Shaping a nanobody against TrmO

An exposed-loop aspartate marked this site, and the tip of the binder's CDR3 gathered around it. It belonged to the target, the tRNA (N6-threonylcarbamoyladenosine(37)-N6)-methyltransferase TrmO from Methanobacteriaceae, possibly represented here by a single domain. The binder was a 118-residue nanobody (VHH). Every structure and binding outcome below was predicted by computation, not measured.

Target sequence: MKSNLRDIMDEEIIFRPIGYVQSPYDDVDNMPKSTRQSGDVEAKMIINEEYIESMSSMKAGEEYMVLFYFHKSKGFKQRVPFMGNGPIKGLFSTHAPNRPNPIGVSTIRIKEIDGNVITFTGVDMLDGTPVLDIKDIL

Starting nanobody: QVQLVETGGGLVQAGGSLRLSCATSGFISSTSDTGWYRQAPGKERELVASIIFLTKTDYADSVKGRFTISRDNAKNTISLEMNSLKPDDTAVYYCNIYHQSIGGGSNWGQGTQVTVSS

Backbone model:
Amino acid sequence: MKSNLRDIMDEEIIFRPIGYVQSPYDDVDNMPKSTRQSGDVEAKMIINEEYIESMSSMKAGEEYMVLFYFHKSKGFKQRVPFMGNGPIKGLFSTHAPNRPNPIGVSTIRIKEIDGNVITFTGVDMLDGTPVLDIKDIL
Amino acid sequence: QVQLVETGGGLVQAGGSLRLSCATSGFISSTSDTGWYRQAPGKERELVASIIFLTKTDYADSVKGRFTISRDNAKNTISLEMNSLKPDDTAVYYCNIYHQSIGGGSNWGQGTQVTVSS
Repeated sequence: MKSNLRDIMDEEIIFRPIGYVQSPYDDVDNMPKSTRQSGDVEAKMIINEEYIESMSSMKAGEEYMVLFYFHKSKGFKQRVPFMGNGPIKGLFSTHAPNRPNPIGVSTIRIKEIDGNVITFTGVDMLDGTPVLDIKDIL
Repeated sequence: QVQLVETGGGLVQAGGSLRLSCATSGFISSTSDTGWYRQAPGKERELVASIIFLTKTDYADSVKGRFTISRDNAKNTISLEMNSLKPDDTAVYYCNIYHQSIGGGSNWGQGTQVTVSS
């Protein structure tokens, strides 16, 4: 095998969604009316049924990390305003969604699990967002 | 859209303390990027304190050691505790929230005036 670090950098890495988000956020900066009073937005993750056994230890009340794809991201700039309004920083020192690989990460709190459907709060994902992975919280 | 209401400003003597509070109609989670900005007359708005993602905090050099940012995700509030205030801290203070996929950051409240007299 002649592999080295340069060979790894030439390969494409392909992720397939494990599910998707149904959320009240259908566009950037749009807030749903129903959750403003409680301070919590609820959404659903619909996990592909082939992964139900991977969900078997998840419980209501617990927090999890969700890795997802910014499916509406287009292009990127290498220097951007921190938090949208702050000092100009290199992209990798920010959470801007327009990136070479537009992977997002959020923490969520589980409200309910019904089969392959997770109802959760802590939603910062647009409706239709592909879910890439779920991990225990750090 | 997201509404931000800053409170807690006022007139204070140099060396004094104030605690600012920000209520938001949007949500705050452990992955929200939150911060306090200030704008003195004739100057650009500047970020003075941020708490981002889980617990990473950062401060402008001019306030480091004197200001402390905190947030209460359950109450959708962001706070700024300001100690050892100086006349140069006189400004209108604004909070802001940024979310990686749903936006934010473009909406500003009216701010709260902090005036520090010598």

Numbering ran sequentially along each chain, without an antibody scheme, which made the target aspartate D124. At the start, the binder's CDR1 lay against target S106 and T107, CDR2 against target F82, H95 and V105, and the framework against the loop containing target N85. All changes were made in the binder.

1. The short version for F53->Y, S101->F, G105->S and S106->G: likely no change in binding. In a shifted pose, binder Y53 hydrogen-bonded to the backbone of target T107. Binder F101 gave up serine's hydrogen bond to the target D124 backbone but packed against target Y25, D124, M125 and L126. Position 105 lost its backbone bond to target N85, while 106 had no lasting contact either way. Gains and losses may have cancelled, and the starting design stayed.

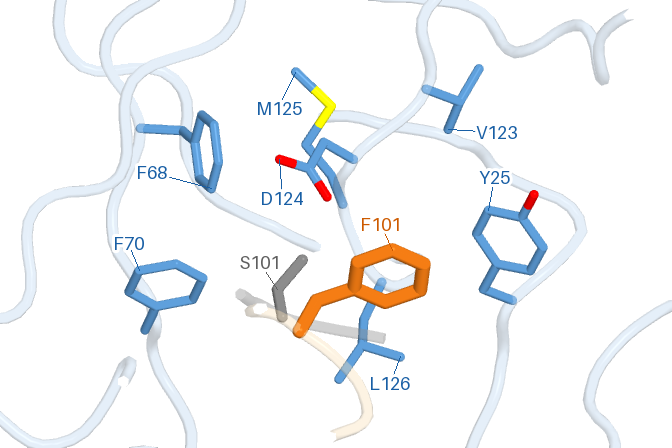
The S101->F change near target Y25, D124, M125 and L126, with the old side chain gray, the new one orange and target residues blue. In every panel, a dashed line is a polar contact in that particular model; the text counts only contacts that most of the models share.

2. Pairing F53->Y with Y98->H was likely detrimental to binding, relative to the best design so far. Binder F53 had rested on target H95 and V105, and binder Y98 on target M83, G84 and H95. Both replacements kept a ring but made it more polar. The candidate could not be placed reliably on the target, so no new contacts were available to explain the loss, and it was dropped.

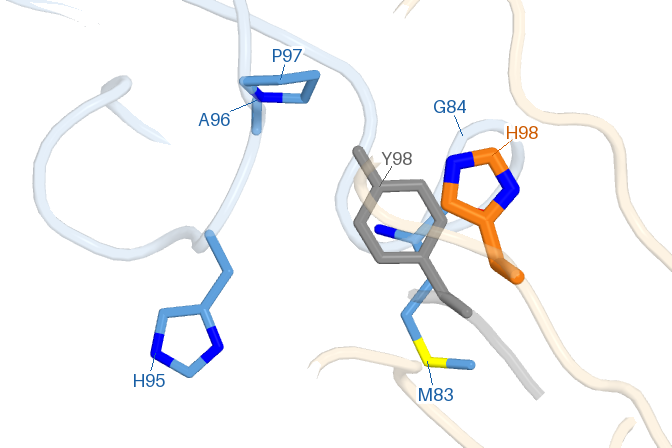
The Y98->H change beside target M83, G84 and H95.

3. In this binder, G26->S, S29->K, F53->V and D58->S together reduced predicted binding. Binder G26 had made no stable contact, and S29 and D58 had only grazed target G122 and K89, respectively. The clearest sacrifice was the F53 ring over target H95 and V105, which a valine could hardly match. With no dependable model of the complex, that remained a guess, and none of the changes was kept.

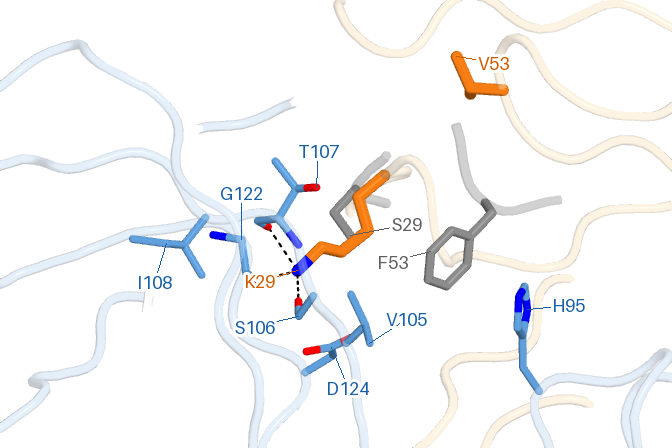
The S29->K and F53->V changes with target H95, V105, T107 and G122.

4. Binding-wise, the candidate with G26->Q, S29->Y, S101->F and I102->L was predicted to be impaired. It enlarged two CDR1 residues that had little or no contact. It also altered the CDR3 tip, where binder S101 had hydrogen-bonded to the target D124 backbone and binder I102 had leaned on target Y25 and D124. Its placement was too uncertain to single out a cause, and the starting design stood.

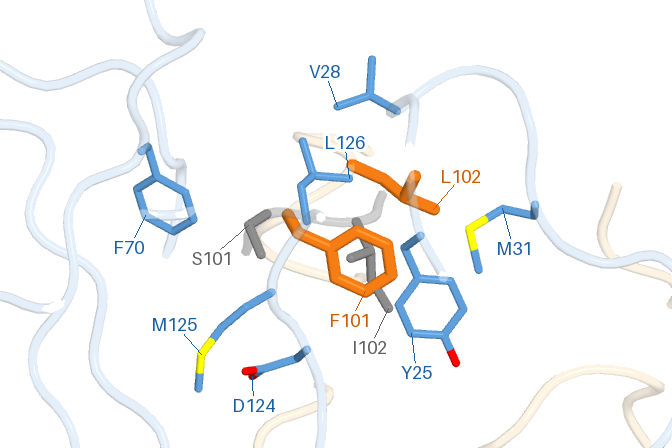
The S101->F and I102->L changes near target Y25, F70 and D124.

5. The short version for F27->K with Q100->I: likely worse binding. Binder F27 had only brushed the target, but Q100 had packed against target F68 and F70 and hydrogen-bonded to target S106, D124 and the V105 backbone. Isoleucine branches close to the main chain and may have fitted poorly where a flexible glutamine had. No trustworthy pose emerged to separate this from the new charge at 27, and both changes were discarded.

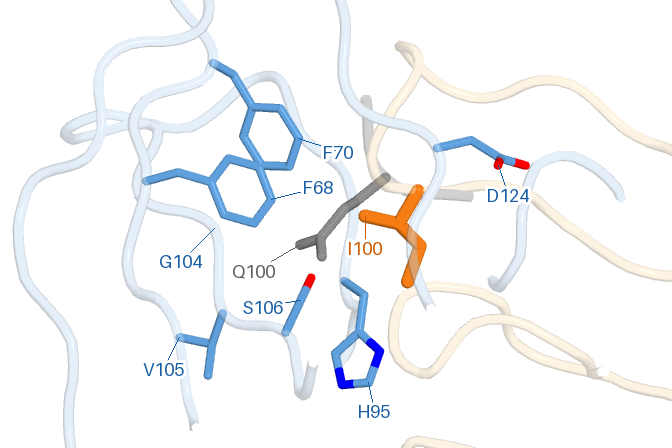
The Q100->I change among target F68, F70, V105, S106 and D124.

6. The combination of Y98->H and G103->R was likely neutral for binding. Binder H98 stayed against target M83 and hydrogen-bonded to its backbone, but left target G84 and H95. Where glycine had only skimmed target V28, binder R103 packed against it, made a backbone hydrogen bond to it and formed a salt bridge with target D29. The pose shifted, and binder G105 and W108 lost target N85. This looked like an even trade, and it was not adopted.

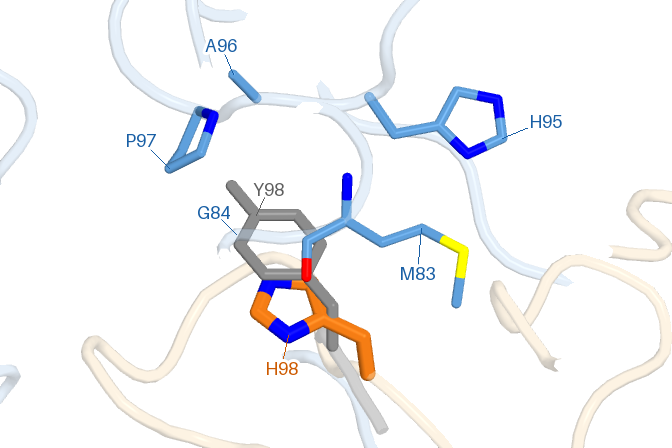
The Y98->H change with target M83, G84, H95 and A96.

7. Introducing I52->L and Q100->I reduced predicted binding. Binder I52 had packed on target F82, and leucine was a conservative substitute. The model again failed to settle on a binding position. Because candidate 5 had shared the isoleucine at 100, suspicion fell there, although it was never tested alone. The starting design remained in place.

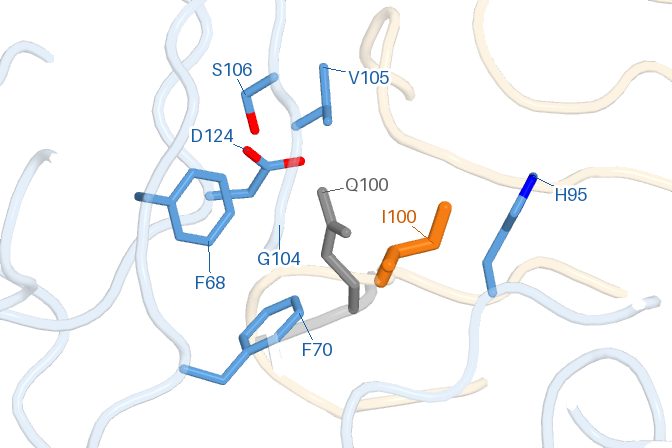
The Q100->I change near target F70, H95, S106 and D124.

8. Binding-wise, the S32->Y and I102->L candidate was predicted to be improved. Binder S32 had made no lasting contact, whereas Y32 packed against target G122 and D124 and hydrogen-bonded to the backbone of target G122 and V123. Binder L102 kept target Y25 but left D124. The pose shifted, giving up some contact around target G84 and N85 while bringing binder F27 onto target D40, R109 and T121. A ring filling unused space plausibly helped, though neither change was isolated. This became the best design so far.

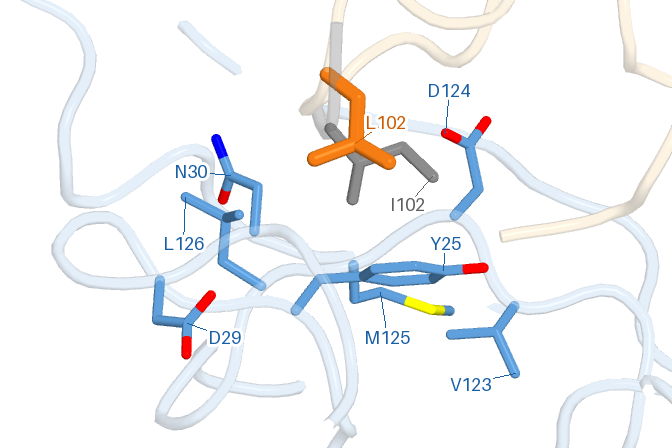
The I102->L change beside target Y25, D124 and M125.

9. The short version for F27->Y with H99->Q: likely better binding. Binder Y27 kept the backbone bond to target D40 and most of the packing around target R109, T121 and G122, and added a hydrogen bond to target E63, a natural partner for a hydroxyl. Binder Q99 hydrogen-bonded to the target V123 backbone, which histidine had merely approached. Nearby, the hydrogen bond to target S106 passed from binder Q100 to T31. Either change could have supplied the gain, and both were carried forward.

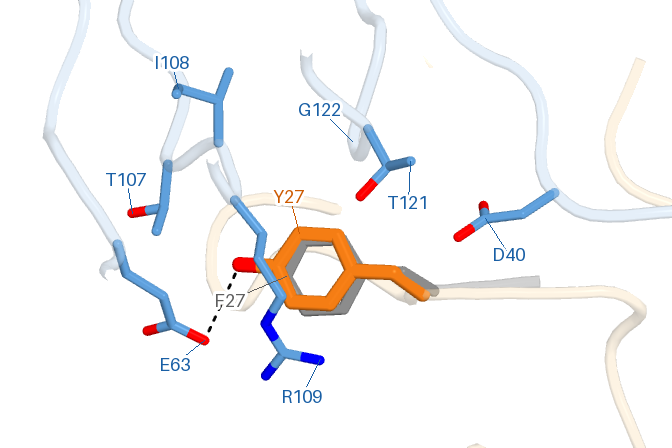
The F27->Y change with target D40, E63, R109, T121 and G122.

10. Together, T31->V and Q100->Y were likely very detrimental to binding. Binder T31 had hydrogen-bonded to target S106 and the T107 backbone, and valine offered a similar shape without the hydroxyl. Tyrosine brought a rigid ring to where binder Q100 had fitted among target F70, H95 and D124. Lost polar contacts and crowding were both plausible, but no credible pose was found to distinguish them. Candidate 9 remained the best design so far.

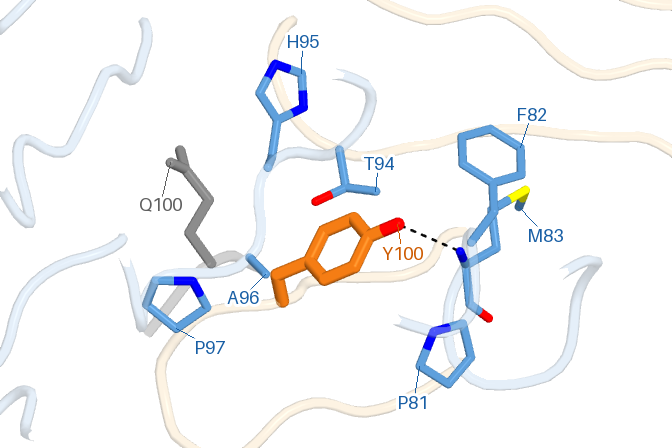
The Q100->Y change with target F82, M83, H95 and P97.

11. In this binder, Y27->S with Y32->F did not appreciably alter predicted binding. Binder S27 lost the tyrosine's packing and its bond to target E63, but kept the backbone bond to target D40 and added a side-chain one. Binder F32 gave up hydrogen bonding yet still covered target G122, V123 and D124. Apparently neither tyrosine hydroxyl was indispensable. With no gain, both tyrosines stayed.

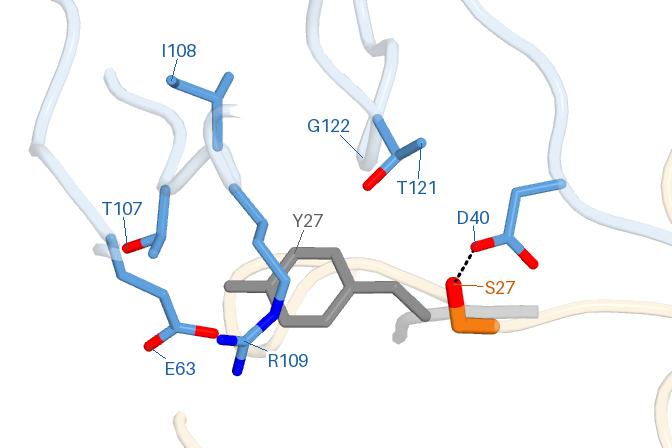
The Y27->S change near target D40, E63, R109 and T121.

12. Binding-wise, the candidate carrying T34->V, I52->M, Q100->A and S101->G was predicted to be improved. Binder V34, like the threonine, hardly reached target M83, while the longer M52 kept target F82 and extended to H95. Binder A100 and G101 shed their side-chain hydrogen bonds but retained backbone bonds to target D124, and A100 still touched target F70. Binder L102 regained target D124, and binder G105 its bond to target N85. Smaller side chains may have let CDR3 settle more closely, though the credit could not be divided. All four changes went forward.

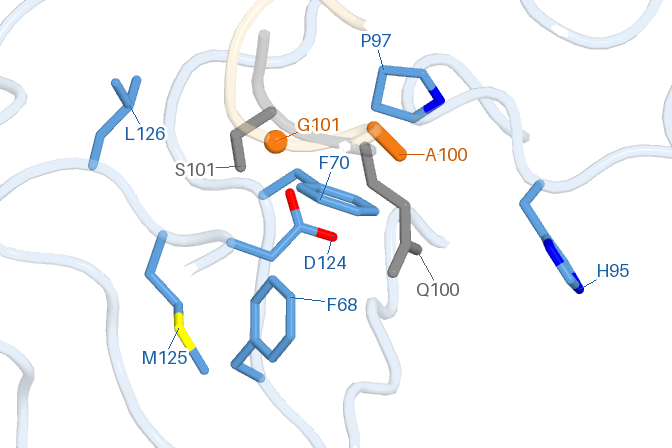
The Q100->A and S101->G changes near target F70, H95 and D124.

13. The short version for T31->K with D58->W: likely much worse binding. Binder T31 had packed against target S106 and T107 and bonded to the T107 backbone, but lysine scarcely reached T107, and neighboring S30 lost its hydrogen bond there too. Binder W58 exchanged a salt bridge with target K89 for packing on target P87. Either polar loss might have been costly, and the candidate was set aside.

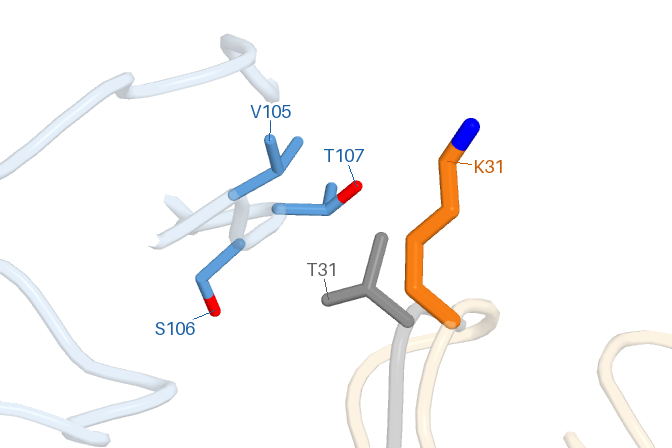
The T31->K change beside target V105, S106 and T107.

14. Combining Y27->F with T31->K was likely very detrimental to binding, relative to the best design so far. The pose shifted, and binder F27 lost the tyrosine's bonds and packing, only grazing target D40 and G122. This time binder K31 bonded to the backbone of target T107 and G122, but binder S29 and S30 lost their bonds to T107, and Y32 its bond to G122. Since phenylalanine had sat well at 27 in candidate 8, the long lysine disturbing CDR1 seemed the likelier cause. Neither change was kept.

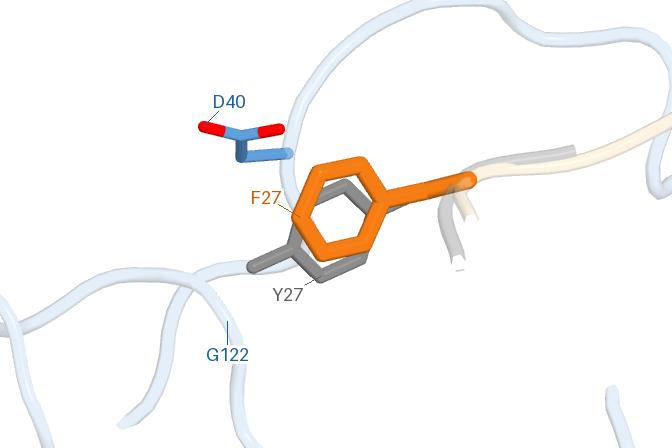
The Y27->F change near target D40 and G122, with the old binder laid onto the new pose.

15. In this binder, D33->L, G35->I, A100->V and G105->S sharply reduced predicted binding. Binder L33 packed on target F82 and M83 but lost aspartate's hydrogen bond to target H95, while binder I35 pressed onto M83. Binder V100 touched target H95 instead of F70 and lost the backbone bond to target D124. As the pose moved, binder S105 and Y37 left target N85, and binder L47 left target F82 and G86. The added hydrophobic bulk apparently displaced more than it contributed, and the candidate was dropped.

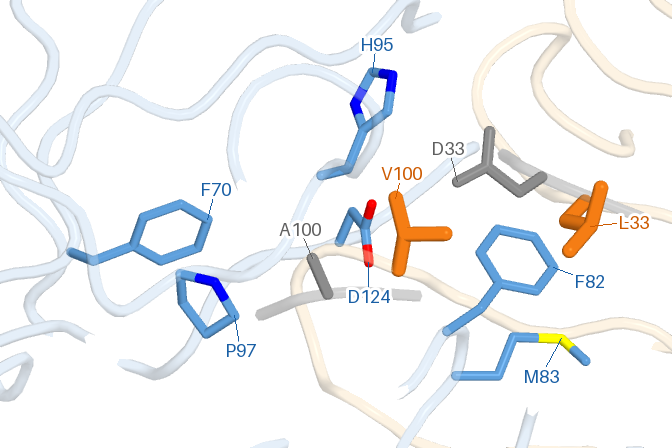
The D33->L and A100->V changes with target F70, F82, M83, H95 and D124.

The best design overall was candidate 12, which carried F27->Y, S32->Y, T34->V, I52->M, H99->Q, Q100->A, S101->G and I102->L. It was predicted to bind far better than the start, with moderate confidence in the modelled interface.

Final nanobody: QVQLVETGGGLVQAGGSLRLSCATSGYISSTYDVGWYRQAPGKERELVASIMFLTKTDYADSVKGRFTISRDNAKNTISLEMNSLKPDDTAVYYCNIYQAGLGGGSNWGQGTQVTVSS

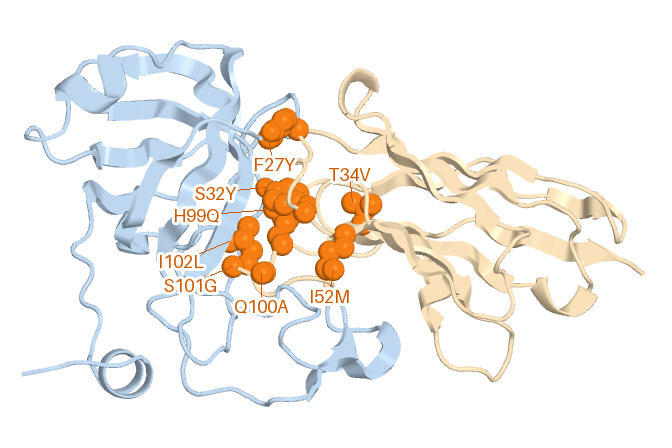
The whole final complex, with the target pale blue, the binder pale orange and the side chains that differed from the start as orange spheres.

Although changes were never tested singly, the predictions favored a binder that enclosed target G122 to D124, with an aromatic ring at binder 32, glutamine at 99, small residues at 100 and 101 offering their backbone to D124, and leucine at 102 against target Y25. They favored small hydroxyl-bearing residues at binder 29 to 31 along target S106 and T107. Tyrosine suited binder 27 beside target E63, though serine was tolerated. On the other flank, the favored design placed binder L47 and M52 on target F82, D33 and Y98 at target H95, D58 opposite target K89, and G105 against target N85. The predictions argued against combinations that put lysine or valine at binder 31, put a beta-branched or aromatic side chain at 100, or traded the aspartates at 33 and 58 for hydrophobic bulk.